# Reading a minibinder's interface with ketosteroid isomerase

The surface this binder covers, on a ketosteroid isomerase from Hyphomicrobiales, is made of a helix, neighboring strands and the loops around them. It mixes aromatic and other nonpolar side chains with polar and charged ones. The binder has 67 residues and meets it mainly through its second and third helices and the loop between them.

Target sequence: MDLRRRLRDLCDAFNAHDIDLIMTYFAEDCILEMPRGQHPWGSRFEGKTKVREALASRFQGLPDVAYNNAEHFVDEASGTGISRWFLMGTSVNGTKTEVQGCDLYTFRNGKVIRKDSYWKIVE

Starting binder sequence: SPAQDYRDADEILKKYVKKLRAAKSKKEQEKVLNDMIGALWKKVPGNVGAIYDALAKFLDVKREINQ

Backbone model:
Amino acid sequence: MDLRRRLRDLCDAFNAHDIDLIMTYFAEDCILEMPRGQHPWGSRFEGKTKVREALASRFQGLPDVAYNNAEHFVDEASGTGISRWFLMGTSVNGTKTEVQGCDLYTFRNGKVIRKDSYWKIVE
Amino acid sequence: SPAQDYRDADEILKKYVKKLRAAKSKKEQEKVLNDMIGALWKKVPGNVGAIYDALAKFLDVKREINQ
């Protein structure tokens, strides 16, 4: 399986806001770690159902969210990868988000078991 | 302020957890969840940490209720 192509296709699914397609990339026991929260790991969501709800909430809050200029790097032997992108989105109240960030991915049998997100701090 | 954002999100969370516990079906639970997400994004759109922390706590309660 070409993990770089898989990450590119997954990013396309995120940019389409196609939550059903997105979730086909995730294992049942997947973990999502968001880039912000009150813990050192941000906000963590365990299991495919919770991960779906967390990802869908971003599309609800930022209907125009896009991950631009994405670059993907993989190590096939370890089943790890990174997607680096520039996130843009506007909330329903007009608040804009613009931030460079990345996702660290862990794969098992071609499925994502962990998506660990990081954002630059914009001050 | 970021601290106020977390307090505001916590107030929203508490309100919607009460509604979640009173819900009589999984369909009603889903509506409560979606309404809470809308309220969070309306109130604290500049602090996604506050939004996601509240969401994570809500989903933990939802799982507890449905066990």

Every structure and every change in binding described here is predicted, not measured. Each trial is compared with the working design, the best so far, which at first is the starting binder.

## The third helix and its surroundings

Binder Asp53, in the third helix, faces a target loop and strand. What does Asp53Leu do? Predicted affinity falls sharply. The aspartate lies against target Gly37 and Gln38 and hydrogen-bonds to Ser43 and the Gln38 backbone, whereas the leucine variant cannot be placed reliably on the target. Leucine offers no side-chain hydrogen bonds and probably suits this polar spot poorly.

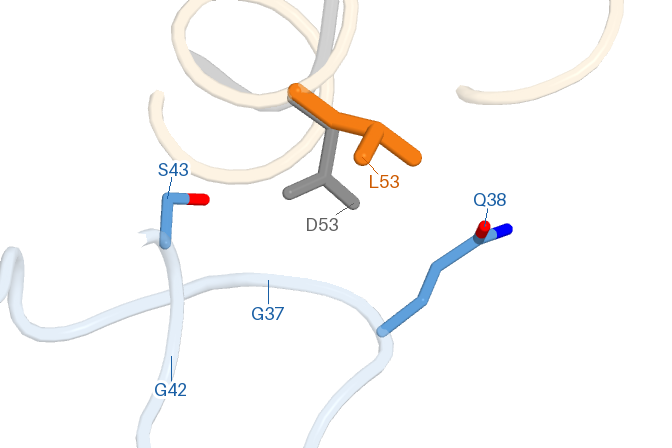
Asp53Leu beside target Gly37, Gln38 and Ser43, with the old side chain in gray, the new in orange and target residues in blue. The close-ups each come from a single predicted structure, whose polar contacts are dashed; some don't hold up in repeat predictions, and the text doesn't count them.

One turn along, what happens with Ala56Glu? The mutation is predicted to be harmless, though no improvement, so alanine stays. Both residues rest on target Phe45. Binder Asp53 loses its Gly37 contact and its hydrogen bonds to Gln38 and Ser43, which suggests that losing those bonds does not by itself explain the leucine result.

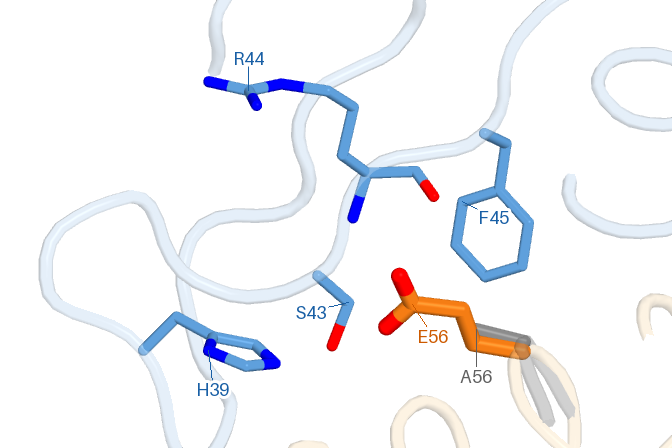
Ala56Glu with target Ser43, Arg44 and Phe45.

What if several positions change together, as in Tyr6Met/Lys42Glu/Ala56Leu/Leu59Ile? The set is computed to be unfavorable. Beforehand, binder Tyr6 touches target Gln38, the backbone of binder Lys42 bonds to target Asn93, and binder Ala56 and Leu59 share target Phe45. Afterward the binding arrangement is uncertain, and no single mutation can be blamed.

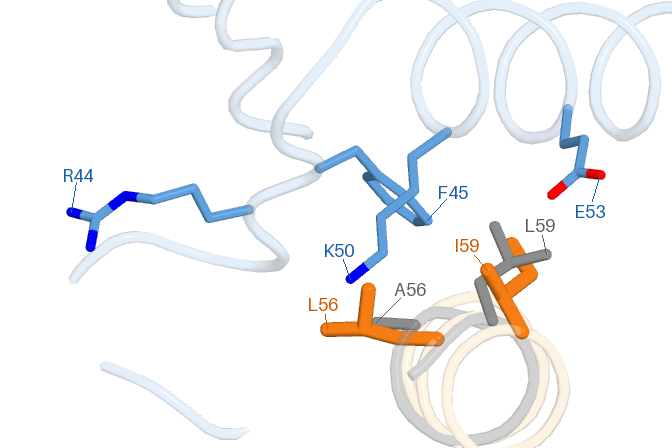
Leu59Ile and Ala56Leu near target Phe45, Lys50 and Glu53.

Near the start of the third helix, how does Val48Glu fare? Predicted affinity rises greatly, and this becomes the working design. Valine leans on target Arg36 and Trp119. Glutamate keeps the Trp119 contact and forms a salt bridge with target Arg58. Meanwhile binder Tyr52 gives up its hydrogen bond to Arg58, settles against target Ala54 and Ser57, and bonds to the Ala54 backbone, while binder Asp53 loses some loop contacts. The likely gain comes from giving the arginine an opposite charge while keeping a short carbon chain against the tryptophan.

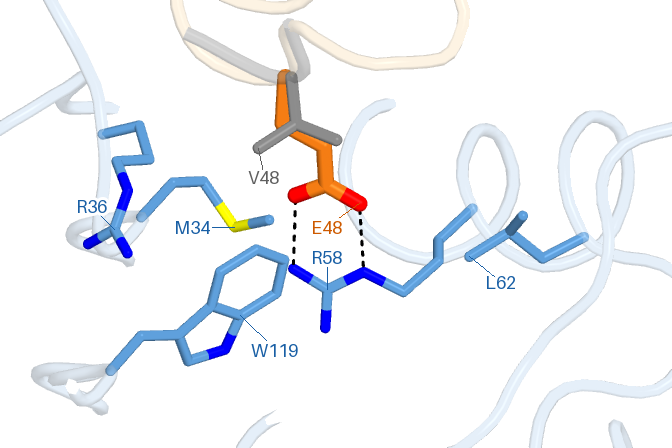
Val48Glu among target Arg36, Arg58 and Trp119.

Farther down that helix, what is the effect of removing one carbon with Leu59Val? It is predicted to be very harmful. Valine touches the same target residues as leucine: Phe45, Lys50 and Glu53. Binder Tyr52, however, leaves target Ala54 and Ser57 and bonds to Arg58 again, and a new salt bridge from binder Lys62 to target Glu53 does not compensate. Valine may fill the space less well, and its branching next to the backbone is less suited to a helix.

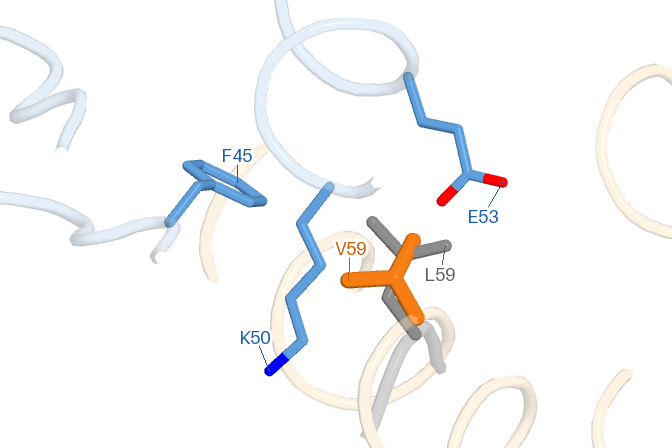
Leu59Val against target Phe45, Lys50 and Glu53.

## The connecting loop and the face of the target helix

Binder Pro45 sits in the loop between the second and third helices. What follows from Pro45Ser? Predicted affinity falls. Proline rests on target Thr95, while serine hydrogen-bonds to both Asn93 and Thr95. Such bonds need not bring a net gain, because the polar groups must first give up their bonds to water, and that may be the case here.

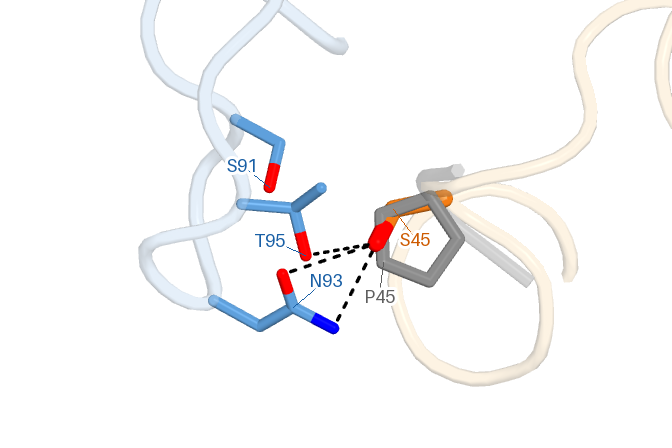
Pro45Ser beside target Ser91, Asn93 and Thr95.

On the second helix, binder Ile37 faces the target helix. Which way does Ile37His move things? It is computed to be strongly unfavorable. Histidine keeps isoleucine's contacts with target Ser57 and Gln60 and adds a hydrogen bond to Gln60. Yet binder Lys42, Pro45 and Tyr52 lose links to target Asn93, Thr95 and the Ala54 backbone, respectively. The ring may alter how the whole binder sits.

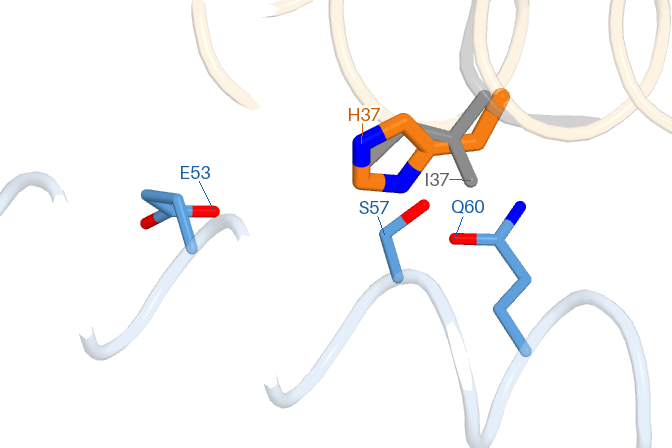
Ile37His with target Glu53, Ser57 and Gln60.

And the same side chain in the loop, Pro45His? Predicted affinity drops steeply. Histidine lies against target Asn93 and hydrogen-bonds to Thr95, but binder Tyr52 comes away from target Ala54 and Ser57. Making room for a bulky residue in the loop seems to disturb the fit elsewhere.

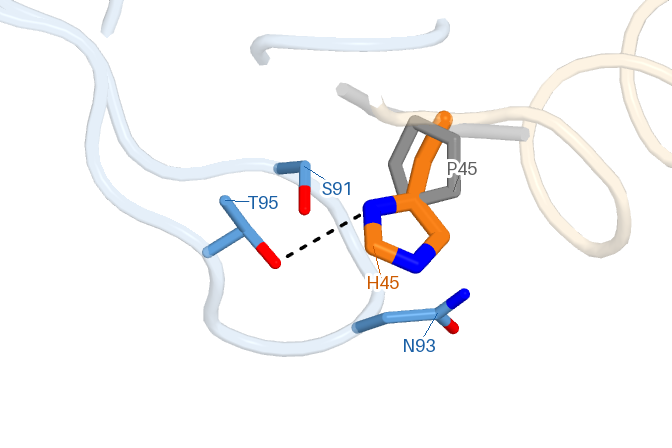
Pro45His next to target Ser91, Asn93 and Thr95.

What about a flexible, nonpolar replacement on the second helix, Ile37Met? This is predicted to be very harmful. Methionine only grazes target Ser57 and Gln60, where isoleucine sits snugly. Binder Asp53 gains contacts with target Gly37 and Gln38, but binder Pro45 and Tyr52 lose some of theirs. Being nonpolar is apparently not enough at position 37, and shape seems to matter too.

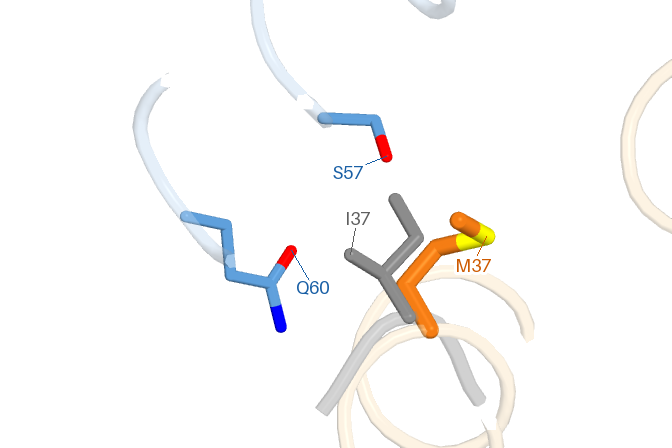
Ile37Met facing target Ser57 and Gln60.

Binder Ile51 lies on the third helix, at the fringe of the interface. What does Ile51Met bring? A large fall in predicted affinity. Both side chains merely brush target Ser57, so the local contacts do not explain it. Elsewhere, binder Trp41, Lys42 and Pro45 lose links to target Ser57, Asn93 and Thr95, respectively. Perhaps isoleucine helps hold the binder's own helices in position.

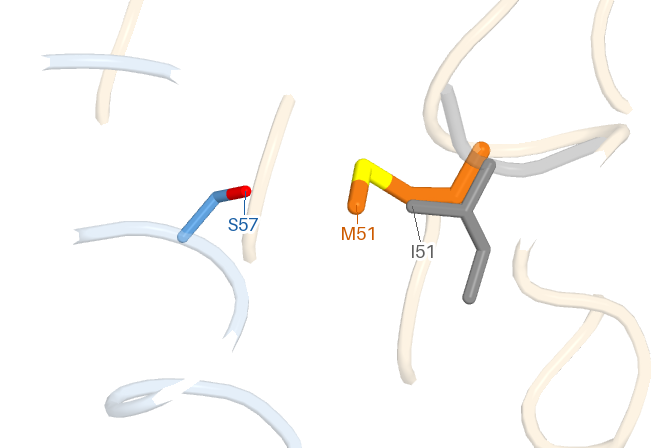
Ile51Met near target Ser57.

How does a large aromatic residue do on the second helix, in Ile37Tyr? The change is computed to be highly unfavorable. Tyrosine still meets target Ser57 and Gln60 and adds a hydrogen bond to the Glu53 backbone, but binder Lys42 loses its bond to target Asn93 and binder Tyr52 parts from target Ala54. Taken together, histidine, methionine and tyrosine suggest that this site prefers isoleucine's compact, branched shape.

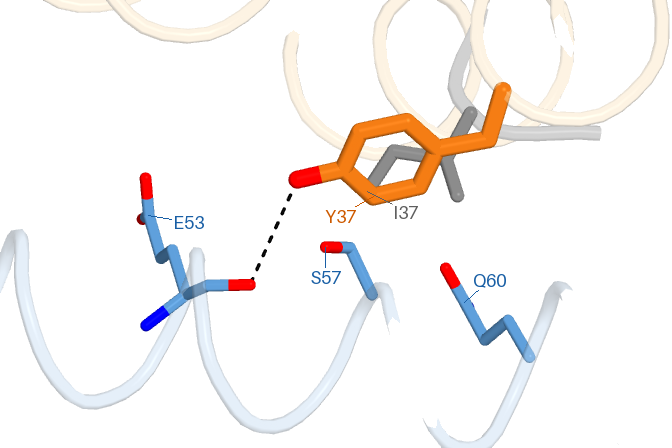
Ile37Tyr alongside target Glu53, Ser57 and Gln60.

In the middle of the third helix, what comes of Leu55Thr? Predicted affinity falls a long way. Leucine spans target Phe45 and Ala54, linking strand and helix, while threonine scarcely reaches Phe45. Binder Tyr52 also loses its hold on Ala54. The smaller, more polar residue probably leaves a nonpolar patch poorly covered, and the hydrogen bonds that binder Asp53 gains do not make up for it.

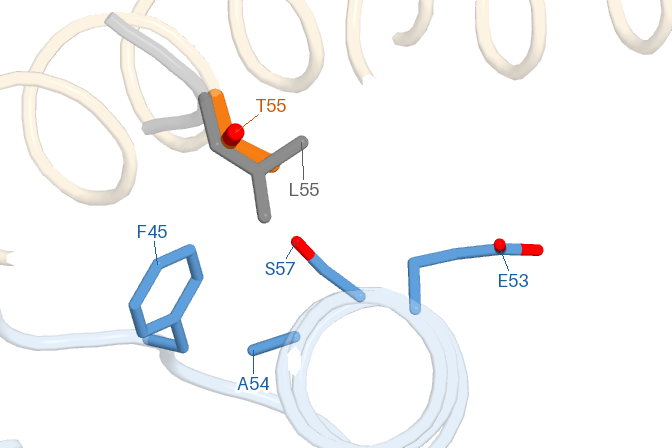
Leu55Thr with target Phe45 and Ala54.

Suppose the loop residue has no side chain at all: what does Pro45Gly do? It is predicted to be helpful, and it joins Glu48 in the working design. Glycine makes only glancing contact with target Ser91, Asn93 and Thr95, but binder Trp41 now presses against target Ser57. Since serine and histidine both add hydrogen bonds here and both fare worse than proline, the benefit plausibly comes from glycine's small size or backbone freedom, which could let neighboring residues settle.

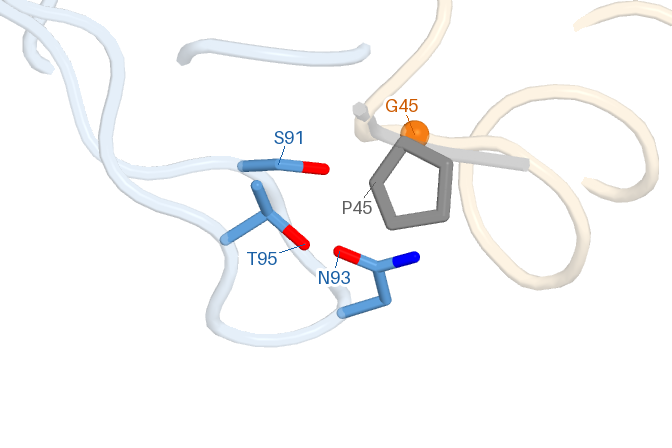
Pro45Gly opposite target Ser91, Asn93 and Thr95.

## The edge around target Lys50

What happens when charges are rearranged by Lys43Ala/Lys57Arg/Asp60Glu/Arg63Glu? Predicted affinity rises, and all four mutations are carried forward. Binder Arg63 holds a positive charge close to target Lys50, and Glu63 turns that repulsion into a salt bridge. Binder Asp60 has its own bridge to Lys50, which dwindles to a faint contact with Glu60. Binder position 43 only skims target Asn93 either way, and binder position 57 has no lasting target contact. The charge reversal at 63 is an appealing explanation, but this trial does not isolate it.

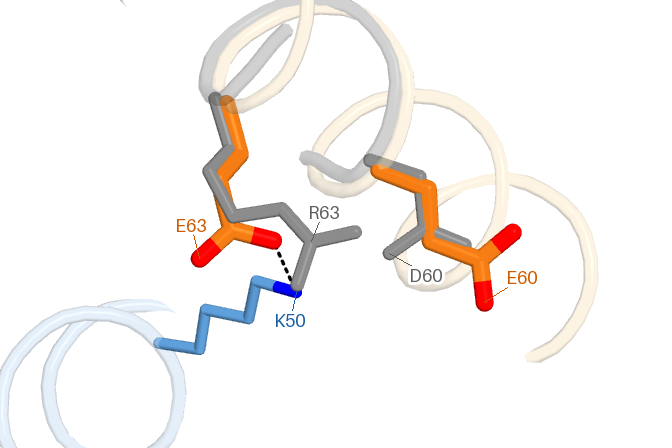
Arg63Glu and Asp60Glu around target Lys50.

## Around target Asn93 and along both binder helices

Near the end of the second helix, does Lys42Met change anything? Predicted affinity stays about level, and lysine is retained. Methionine adds packing against target Val92 and Asn93, while the backbone hydrogen bond to Asn93 persists. That bond needs no particular side chain, which may be why the swap is tolerated.

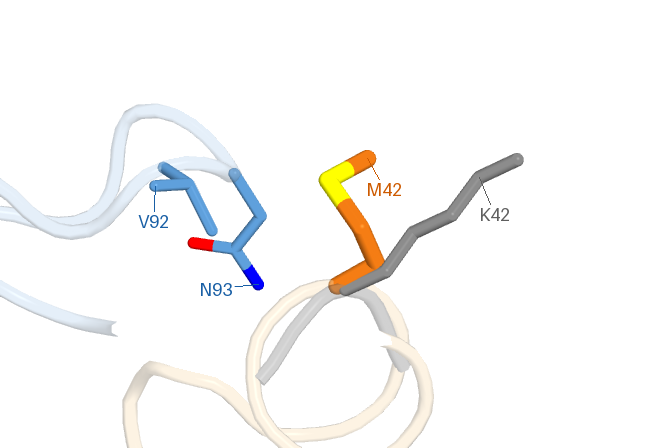
Lys42Met beside target Val92 and Asn93.

What is the combined effect of Gly45Pro/Gly49Ser/Ala56Glu/Glu63Gln? It is computed to be strongly unfavorable. The restored proline lies against target Asn93 and Thr95. Binder Ser49 meets target Arg36 and bonds to the Gly37 backbone, where glycine hardly makes contact. Binder Glu56 stays on target Phe45, and binder Gln63 replaces the salt bridge to target Lys50 with a hydrogen bond. Earlier trials cast suspicion on the proline and less on Glu56, but crowding at 49 or the lost charge at 63 could also contribute.

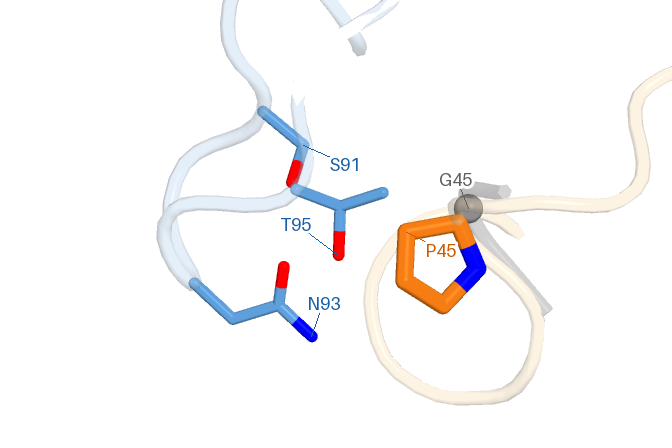
Gly45Pro with target Ser91, Asn93 and Thr95.

The binder's loop has another glycine next door. How does Gly46Gln turn out? It is predicted to be harmless but no better, so the working design keeps glycine. Glutamine hydrogen-bonds to target Asn93 and rests on Thr95, both of which glycine only just reaches. Once more, extra contacts with this patch bring no computed gain.

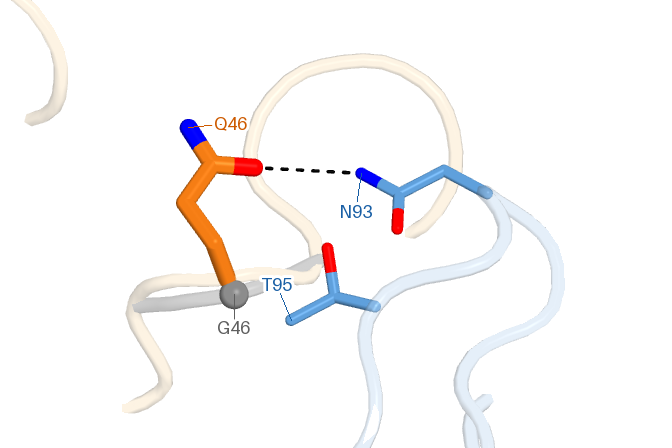
Gly46Gln near target Asn93 and Thr95.

And what does Ile37Tyr/Trp41Met/Lys42Ser/Leu59Phe do across the two helices? Predicted affinity falls heavily, and no dependable bound arrangement emerges. In the working design, binder Trp41 lies against target Ser57, Arg58, Gly61 and Leu62 and hydrogen-bonds to Ser57. Methionine has neither its broad ring nor its hydrogen-bond donor. Still, Ile37Tyr alone is already predicted to be very harmful, so the cost of the other mutations cannot be separated out.

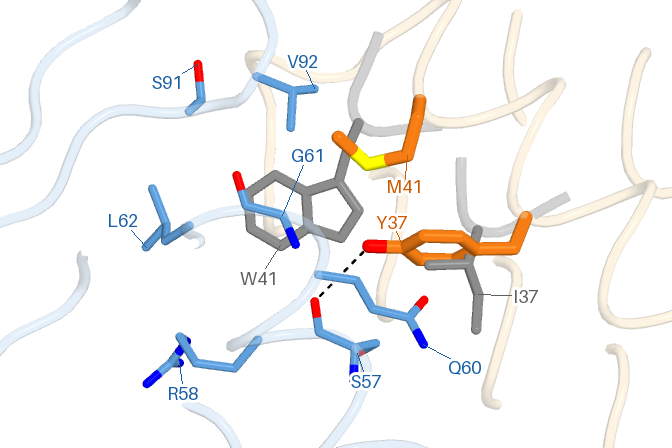
Trp41Met and Ile37Tyr among target Ser57, Arg58, Gln60, Gly61 and Leu62.

## The interface as a whole

The best design overall carries Lys43Ala/Pro45Gly/Val48Glu/Lys57Arg/Asp60Glu/Arg63Glu. Its predicted affinity is far above that of the starting binder, and its interface is modelled with confidence.

Final binder sequence: SPAQDYRDADEILKKYVKKLRAAKSKKEQEKVLNDMIGALWKAVGGNEGAIYDALARFLEVKEEINQ

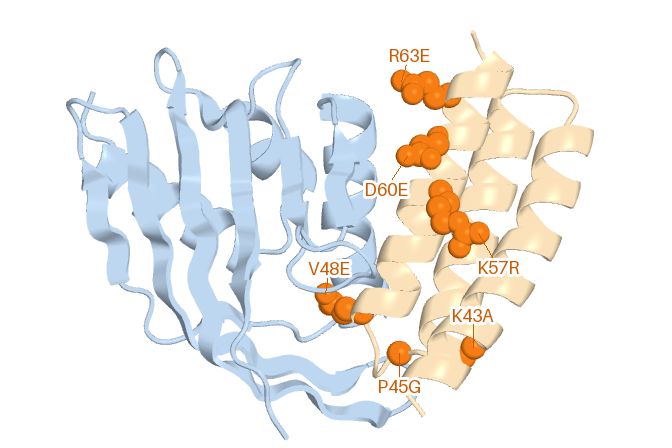
The whole final complex, with the target in pale blue, the binder in pale orange and the side chains that differ from the start as orange spheres.

What, then, does this target want from a binder? The predictions favor acidic side chains opposite its positive charges. The clearest case is binder Glu48, paired with target Arg58 and resting on Trp119. Binder Glu63 beside target Lys50 fits the same pattern, although its support comes only from combined mutations.

They also favor closely fitted nonpolar side chains: compact, branched Ile37 against target Ser57 and Gln60, full-length leucines at binder positions 55 and 59 over target Phe45, and isoleucine at binder position 51 despite its slight contact. The binder's aromatic Trp41 and Tyr52 supply broad packing and hydrogen bonds along the target helix, though neither is tested alone. Binder position 53 does better with polar aspartate than with leucine, and loop position 45 does best with glycine among the residues tried. Binder positions 42, 46 and 56 each tolerate the single substitution made there.

The predictions argue against shortening the leucines, replacing either isoleucine with a longer or bulkier residue, and putting a polar or large side chain at binder position 45. Nor do they reward a new hydrogen bond for its own sake, especially when the rest of the interface loses contacts as it forms.